# Reshaping a nanobody against a winged helix-turn-helix protein

The target is a winged helix-turn-helix domain-containing protein from Nonomuraea ferruginea.

Target sequence: MIDYSSGVPVYRQVAAAIRDDITAGRYRPGAWLPSESQLSQMYEVGRDTVREALAHLRAEGRITTVRKRGSMVATEPTREPHHVPGGARVITRMPTPDERRDPAFRS

Starting nanobody, numbered sequentially along the chain: DVQLQESGGGSVQAGGSLTLSCTASGLTSNNYITGWYRQAPGKERELIATIIWDGYTYYKDSVQGRFIITRDNTGDNTKSTVTLQMNRLKPEDTAVYYCNTMDLEYGENTWGQGTRVTVSS

This is the structural model for those sequences.
């Protein structure tokens, strides 16, 4: 359920709830999600919040969008869910001086 | 094609109970969501209860604890019956109640014709 006092953005809570349903098998790989309108009513949130939640799930690779049809659960295993909006990369260790010339280690 | 038939509507005094039924026929998979919606005069249609194919349920806060959605898990895989037990009815529950089934395998929505519930004070 949505906790308006938690400090967590509502769209992130909606995304988490949908992700939990996918993980539980209630929305199976290759199956459709309820429509944006239905999701809006199920979680009692606005359509823009649902769109943000779906965009977040899409960025995680959990769903794909089919134009004029809606959103479908991805059919391939999801990579680790640590994903930063805006394309930032996560550096897992401090680079050595030699590695600092490698663009993959720049933050 | 999926066909939905709602039944069980009618008039009742406040505090009473009614049971609505939604029978779906022509189902082509077991992967679907059934929801009960209602539309009061002058208001938008609102979702009040949902049951997913695995039995998981959602309720709108205003009906939580008073309404119970269940699915008949017996028998025929081409038919499914979902019921809405409505207890401690209030005049504000007066509406036309609609059943909706979404087939998650094909992304198809089907709506029933509606059944009227009137709750007198």
């Amino acid at each position: 359920m949505i906790d308006y006092s938690s400090g967590v953005p509502v769209y992130r809570q909606v995304a988490a709830a949908i992700r939990d349903d996918i993980t539980a098998g209630r929305y199976r790989p290759g199956a459709w999600l309820p429509s944006e309108s239905q999701l809006s009513q199920m979680y009692e949130v606005g359509r823009d919040t649902v769109r943000e939640a779906l965009a977040h799930l899409r960025a995680e690779g959990r769903i794909t969008t089919v134009r004029k049809r809606g959103s479908m659960v991805a059919t391939e295993p999801t990579r680790e869910p640590h994903h930063v909006p805006g394309g930032a990369r996560v550096i897992t260790r401090m680079p050595t001086p030699d590695e600092r010339r490698d663009p993959a280690f720049r933050s | 094609d999926v066909q939905l038939q709602e039944s069980g509507g009618g008039s009742v005094q406040a505090g009473g109970s009614l049971t609505l039924s939604c029978t779906a026929s022509g189902l082509t998979s077991n992967n679907y969501i059934t929801g009960w919606y209602r539309q009061a005069p002058g208001k938008e249609r609102e979702l009040i209860a949902t049951i997913i194919w695995d039995g998981y349920t959602y309720y709108k806060d205003s009906v939580q604890g008073r309404f119970i959605i269940t699915r008949d898990n017996t028998g025929d895989n081409t038919k499914s019956t979902v019921t809405l037990q409505m207890n401690r009815l209030k005049p504000e529950d007066t509406a036309v109640y609609y059943c909706n089934t979404m087939d998650l395998e094909y992304g198809e929505n089907t709506w029933g014709q509606g059944t009227r519930v009137t709750v007198s004070s």

All structures and binding outcomes here are computed predictions, not assay measurements.

## 1. p.Thr50Asn + p.Trp53Ser

Binder Thr50 grazes target Met42, while binder Trp53 lies against target Arg28 and hydrogen-bonds to the target's Arg26 backbone. Could these substitutions boost affinity?

No, predicted binding falls. No reliable pose emerges, but serine is probably too small to cover the arginine.

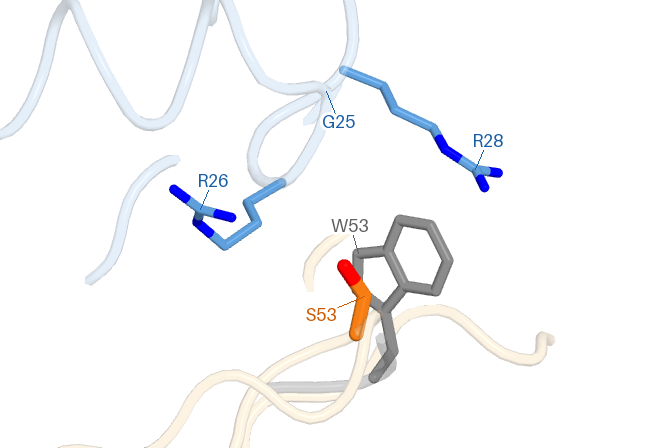
p.Trp53Ser overlaid on the earlier pose, with the old side chain gray, the new one orange, and target Arg26 and Arg28 blue. Only one of the repeated predictions is pictured each time, with dashes for its possible hydrogen bonds; the discussion ignores those that don't recur across predictions.

## 2. p.Met102Asn + p.Leu104Gln

In CDR3, Met102 rests on target Pro34, and Leu104 touches target Tyr27 while pairing backbones with target Trp32. In which direction do these substitutions push binding?

Sharply downward, in the prediction. The pose is uncertain; losing leucine's nonpolar contact may matter, but neither substitution is tested alone.

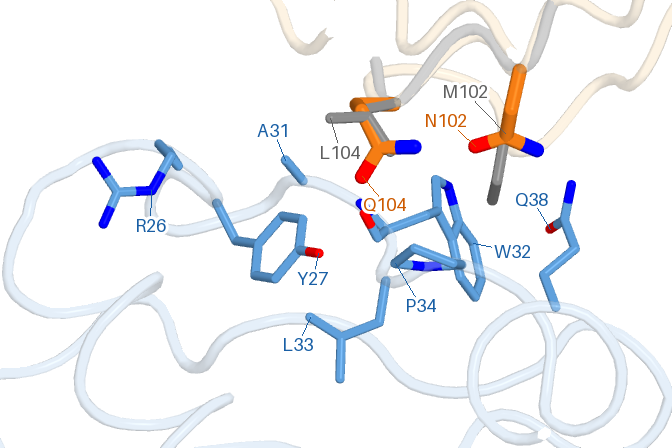
p.Met102Asn + p.Leu104Gln overlaid near target Tyr27, Trp32 and Pro34.

## 3. p.Met102Arg + p.Leu104Val + p.Glu108Leu

Binder Met102 and Leu104 cover target Pro34 and Tyr27; binder Glu108 has no steady partner. Does binding survive intact?

No, it is predicted to weaken greatly, with no dependable pose. Shorter valine may miss the tyrosine, and arginine may suit proline poorly.

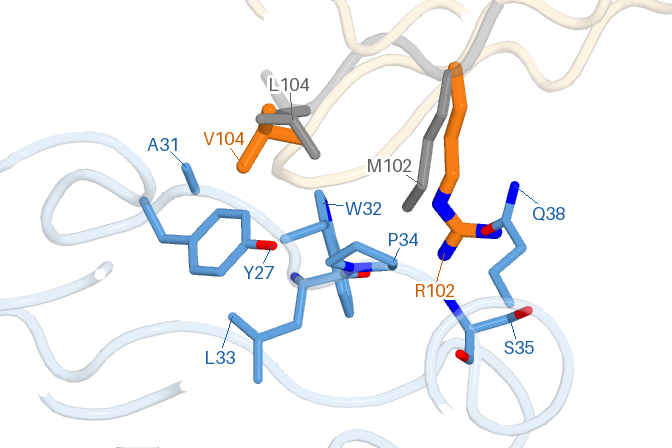
p.Met102Arg + p.Leu104Val overlaid near target Tyr27 and Pro34.

## 4. p.Ile33Leu + p.Tyr56Phe + p.Met102Glu

Binder Ile33 and Met102 share target Pro34, and binder Tyr56 leans on target Arg26. Is this variant worse than the running best?

Yes, modelled binding is much worse. Placement is uncertain, but burying glutamate's charge against proline could be costly.

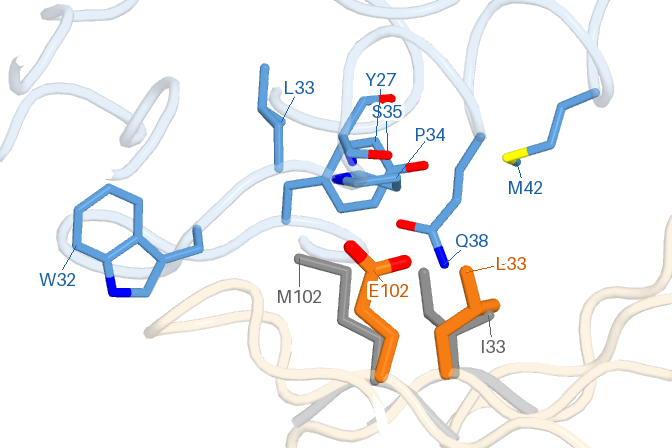
p.Ile33Leu + p.Met102Glu overlaid near target Pro34 and Gln38.

## 5. p.Asn31Glu + p.Tyr56Ala + p.Tyr58Trp

CDR1's Asn31 brushes target Arg26, Arg28 and Ala31. In CDR2, Tyr56 contacts target Arg26, and Tyr58 touches target Met42 and hydrogen-bonds to target Asp21. Could these substitutions strengthen binding?

No, computed binding declines, without a clear pose. Alanine offers less surface, and tryptophan lacks tyrosine's hydroxyl; either could contribute.

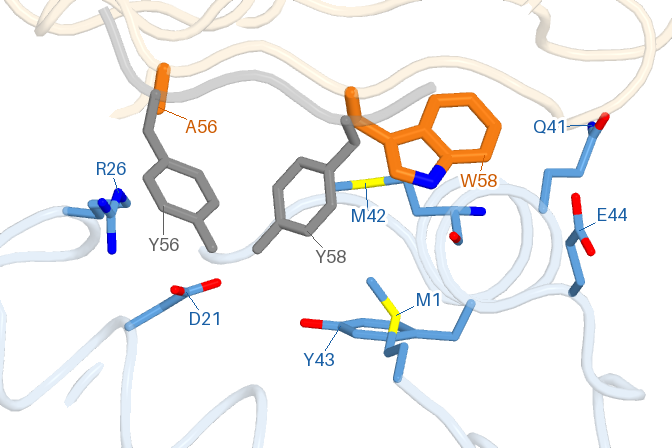
p.Tyr56Ala + p.Tyr58Trp beside target Asp21, Arg26 and Met42.

## 6. p.Thr50Asn + p.Ile52Leu + p.Asn109Asp

On the binder, Thr50 skims target Met42, Ile52 meets target Arg26, and Asn109 hydrogen-bonds to target Gln38. Which way does binding move?

Steeply down, the prediction says, leaving the pose unresolved. Aspartate's side chain cannot donate a hydrogen bond, which the glutamine may need.

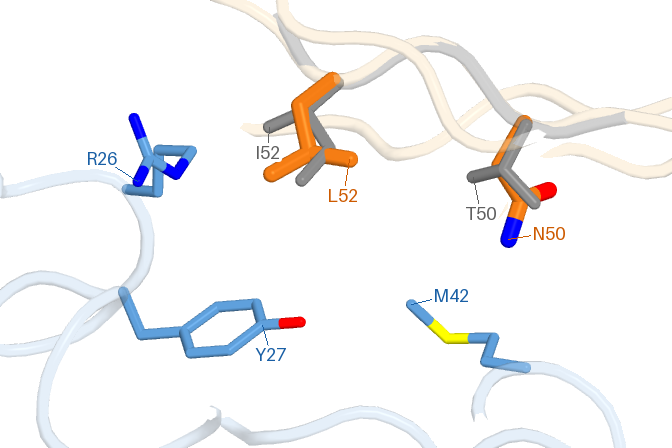
p.Thr50Asn + p.Ile52Leu overlaid near target Arg26 and Met42.

## 7. p.Tyr58Phe + p.Leu104Ile + p.Tyr106His

Binder Tyr58 engages target Asp21 and Met42, binder Leu104 meets target Tyr27 and Trp32, and binder Tyr106 makes a backbone hydrogen bond to target Arg69. Does binding withstand these substitutions?

No, predicted binding drops heavily, with no trustworthy pose. Isoleucine's different branching may fit poorly, and phenylalanine cannot hydrogen-bond to the aspartate.

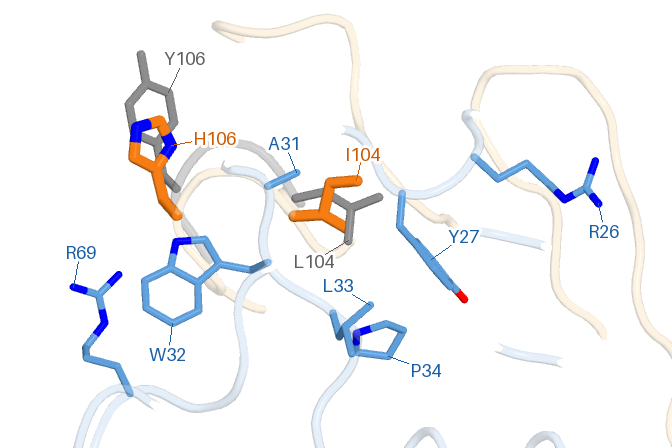
p.Leu104Ile + p.Tyr106His overlaid near target Tyr27, Trp32 and Arg69.

## 8. p.Tyr58Lys + p.Glu105Asp

Binder Tyr58 hydrogen-bonds to target Asp21 and rests on target Met42; binder Glu105 grazes target Trp32. Does this variant bind worse than the running best?

No, it is predicted to bind better, and both substitutions carry forward. Binder Lys58 only brushes target Met42 and Tyr43, and binder Asp105 still grazes target Trp32. Binder Asn31 settles against target Arg28. Lysine's charge may suit nearby target Asp21, but these contacts do not clearly explain the gain.

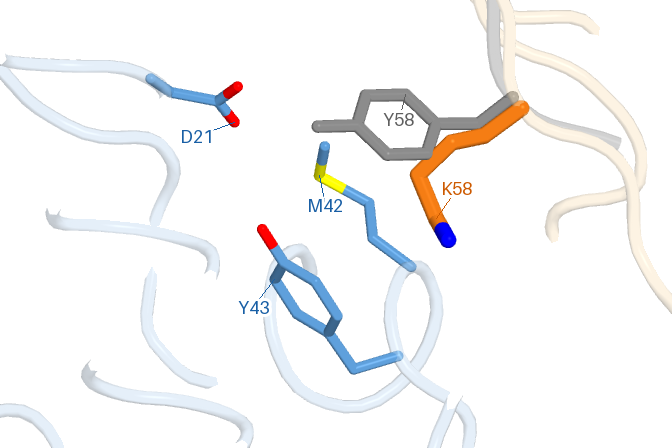
p.Tyr58Lys beside target Asp21, Met42 and Tyr43.

## 9. p.Asp54Tyr + p.Tyr56Phe + p.Asp105Ser

Binder Asp54 and Tyr56 both contact target Arg26, the aspartate forming a salt bridge; binder Asp105 skims target Trp32. Could these substitutions raise affinity?

No, expected affinity falls greatly. No firm pose appears, but removing the arginine's charge partner is a plausible cause.

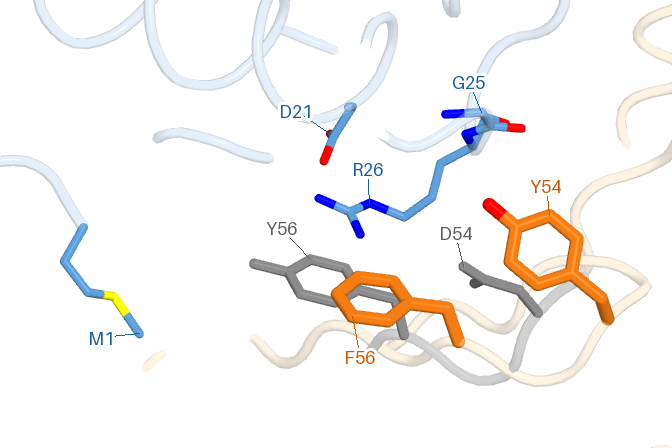
p.Asp54Tyr + p.Tyr56Phe beside target Asp21 and Arg26.

## 10. p.Asn30Asp + p.Ile52Phe + p.Met102Asn

On the binder, Asn30 scarcely reaches target Arg28, Ile52 contacts target Arg26, and Met102 covers target Pro34. Where do these substitutions push binding?

Strongly upward, in the prediction, and all three join the running best. Binder Asp30 forms a salt bridge with target Arg28, and binder Phe52 spans target Arg26 and Tyr27. Binder Asn102 and framework Tyr37 hydrogen-bond to target Gln38, while binder Lys58 settles onto target Met42.

Charge pairing, broader packing and hydrogen bonding may all help. Since p.Met102Asn also appears in step 2, its accompanying residues seem to matter.

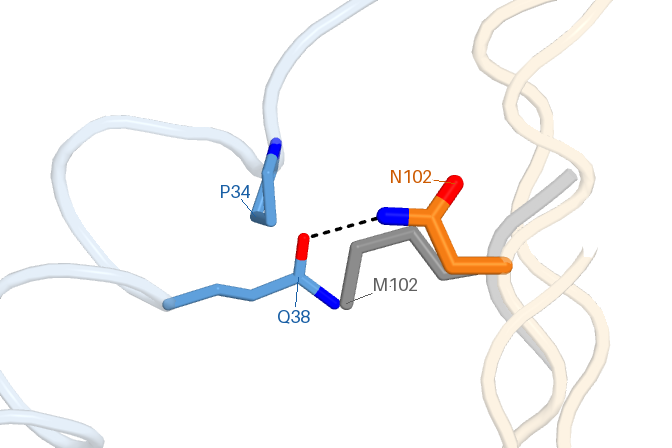
p.Met102Asn beside target Pro34 and Gln38.

## 11. p.Phe52Gln + p.Tyr56Asp + p.Lys58Tyr

Binder Phe52 and Tyr56 press on target Arg26, the former also on target Tyr27. Binder Lys58 now salt-bridges target Asp21 and touches target Met42. Does binding stay intact?

No, modelled binding weakens severely, and the pose is uncertain. Losing both rings around the arginine, plus the salt bridge, probably hurts.

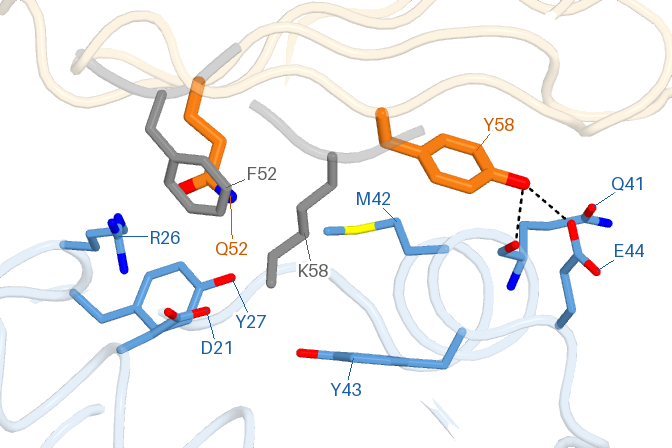
p.Phe52Gln + p.Lys58Tyr beside target Asp21, Arg26, Tyr27 and Met42.

## 12. p.Asn31Ser + p.Phe52Thr + p.Leu104Arg

Binder Asn31 touches target Arg28, binder Phe52 covers target Arg26 and Tyr27, and binder Leu104 meets target Tyr27 and Trp32. Is this variant weaker than the running best?

Yes, it is predicted to be far weaker, with no settled pose. The target tyrosine may lose both nonpolar partners.

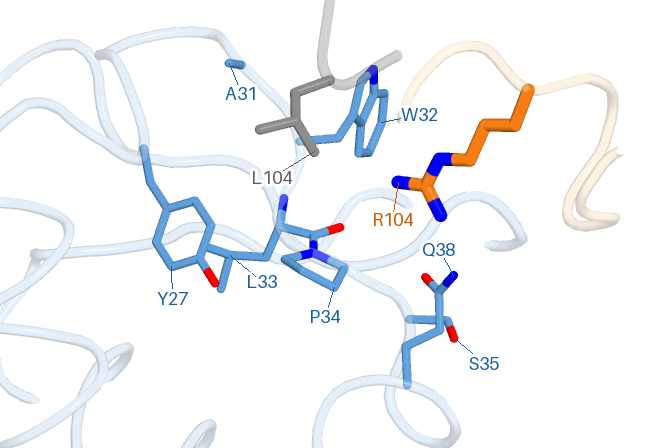
p.Leu104Arg overlaid near target Tyr27, Trp32 and Pro34.

## 13. p.Asn31Ser + p.Phe52Val + p.Leu104Arg

The same binder residues contact target Arg26, Tyr27, Arg28 and Trp32. Could this combination, with valine at binder position 52, boost affinity?

No, computed affinity drops steeply, again without a reliable pose. A small nonpolar residue apparently cannot rescue the combination.

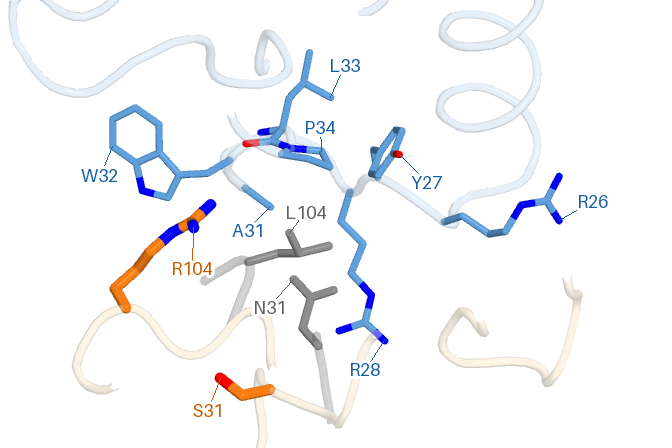
p.Asn31Ser + p.Leu104Arg overlaid near target Tyr27, Arg28 and Trp32.

## 14. p.Trp53Ile + p.Leu104Arg

Binder Trp53 rests on target Arg28; binder Leu104 contacts target Tyr27 and Trp32. In which direction does binding shift?

Predicted binding shifts far downward. Binder Ile53 finds no steady partner. Binder Arg104 keeps the backbone pairing, lies on target Trp32 and adds hydrogen bonds to the backbones of target Trp32 and Leu33, but leaves target Tyr27. Binder Lys58 gains a hydrogen bond to target Tyr43. These bonds seemingly cannot repay the lost packing.

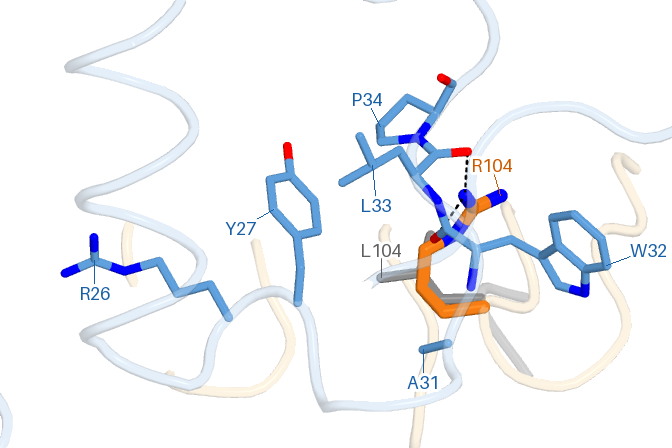
p.Leu104Arg beside target Tyr27, Trp32 and Leu33.

## 15. p.Phe52Ile + p.Asp105Glu + p.Tyr106Glu

Binder Phe52 spans target Arg26 and Tyr27, binder Asp105 grazes target Trp32, and binder Tyr106's backbone hydrogen-bonds to target Arg69. Does binding come through intact?

No, it is expected to weaken greatly. Binder Ile52 reaches only target Arg26, and both glutamates make merely glancing contacts. The bond to target Arg69 disappears, as does binder Asp54's salt bridge. These losses probably add up.

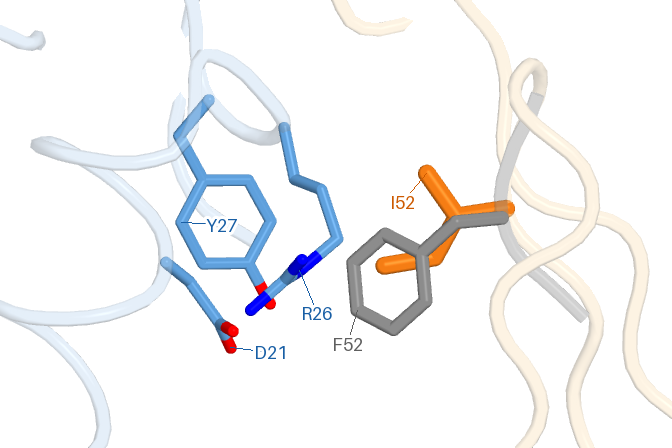
p.Phe52Ile beside target Arg26 and Tyr27.

## 16. p.Asn31Gln + p.Lys58Tyr + p.Asn109Ser

Binder Asn31 touches target Arg28, binder Lys58 engages target Asp21 and Met42, and binder Asn109 hydrogen-bonds to target Gln38. Is this variant worse than the running best?

Yes, modelled binding is worse. Yet binder Gln31, Tyr58 and Asn100 hydrogen-bond to the target's Arg28 backbone, Asp21 and Gln38, respectively, and packing extends to target Met1, Pro34 and Tyr43. Losing lysine's salt bridge and binder Asn109's bond may outweigh those gains.

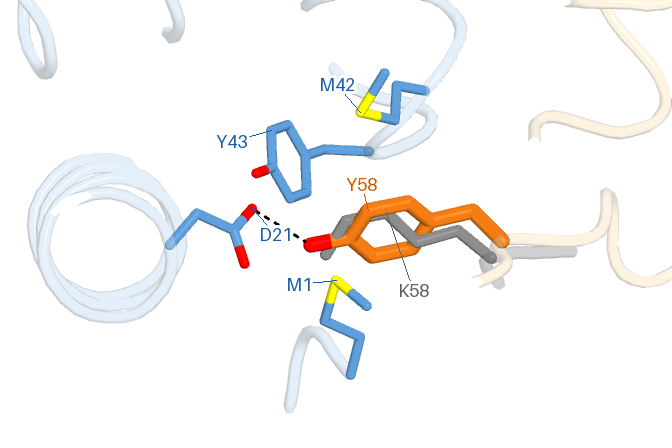
p.Lys58Tyr beside target Met1, Asp21, Met42 and Tyr43.

## 17. p.Tyr56Gln + p.Lys58Ala

Binder Tyr56 leans on target Arg26; binder Lys58 pairs with target Asp21 and touches target Met42. Could these substitutions tighten binding?

No, predicted binding loosens. Binder Gln56 touches and hydrogen-bonds to target Arg26, and binder Phe52 reaches target Met42. However, binder Ala58 has no steady contact, and binder Asp54 loses its packing. The missing lysine salt bridge may again be responsible.

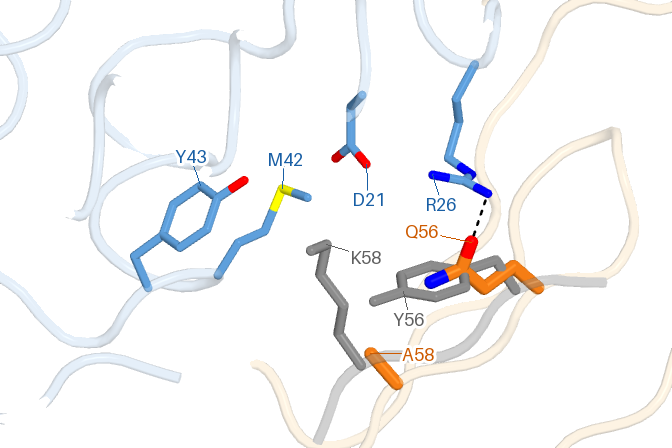
p.Tyr56Gln + p.Lys58Ala beside target Asp21, Arg26 and Met42.

## 18. p.Asp30Arg + p.Phe52Val

Binder Asp30 salt-bridges target Arg28, and binder Phe52 covers target Arg26 and Tyr27. Which way do these substitutions push binding?

Far downward, as computed. Binder Arg30 makes no lasting contact, and binder Val52 only skims target Arg26. Reversed charge and reduced packing may both contribute.

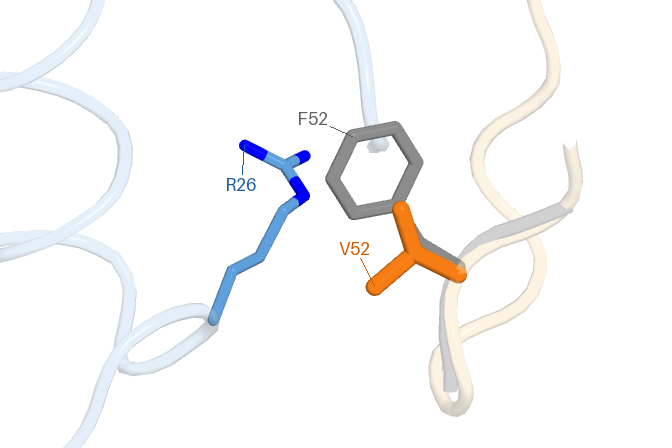
p.Phe52Val beside target Arg26, with the old binder overlaid on the new pose.

## What this target wants

The overall best comes from step 10 and is predicted to bind far better than the start, with a confidently modelled interface. It carries p.Asn30Asp + p.Ile52Phe + p.Tyr58Lys + p.Met102Asn + p.Glu105Asp.

Final sequence: DVQLQESGGGSVQAGGSLTLSCTASGLTSDNYITGWYRQAPGKERELIATIFWDGYTKYKDSVQGRFIITRDNTGDNTKSTVTLQMNRLKPEDTAVYYCNTNDLDYGENTWGQGTRVTVSS

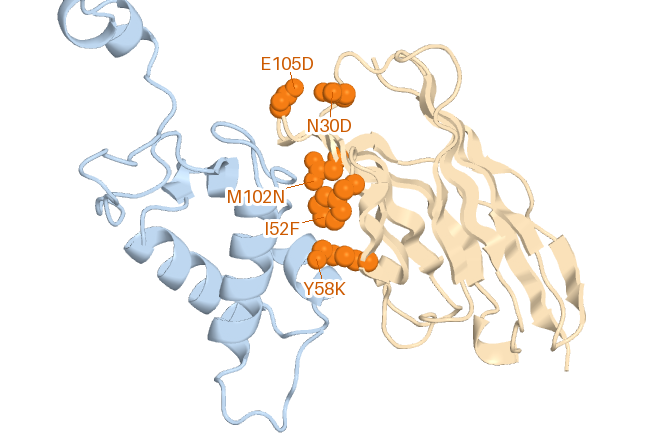
The final complex, with the target pale blue, the binder pale orange and substituted side chains as orange spheres.

Because substitutions always come in groups, individual preferences remain inferences. The predictions favor complementary charges: binder Asp30, Asp54, Lys58 and Lys60 opposite target Arg28, Arg26, Asp21 and Glu44, respectively. They favor aromatic rings at binder positions 52, 53 and 56 over target Arg26 to Arg28, and leucine at binder position 104 against target Tyr27. Polar binder Tyr37, Asn102 and Asn109 suit target Gln38, while backbone hydrogen bonds hold target Trp32, Gln41, Glu44 and Arg69.

On the binder, the predictions disfavor combinations that shrink Phe52 or Trp53, replace Leu104 even with isoleucine, or give up the salt bridges at positions 30, 54 and 58.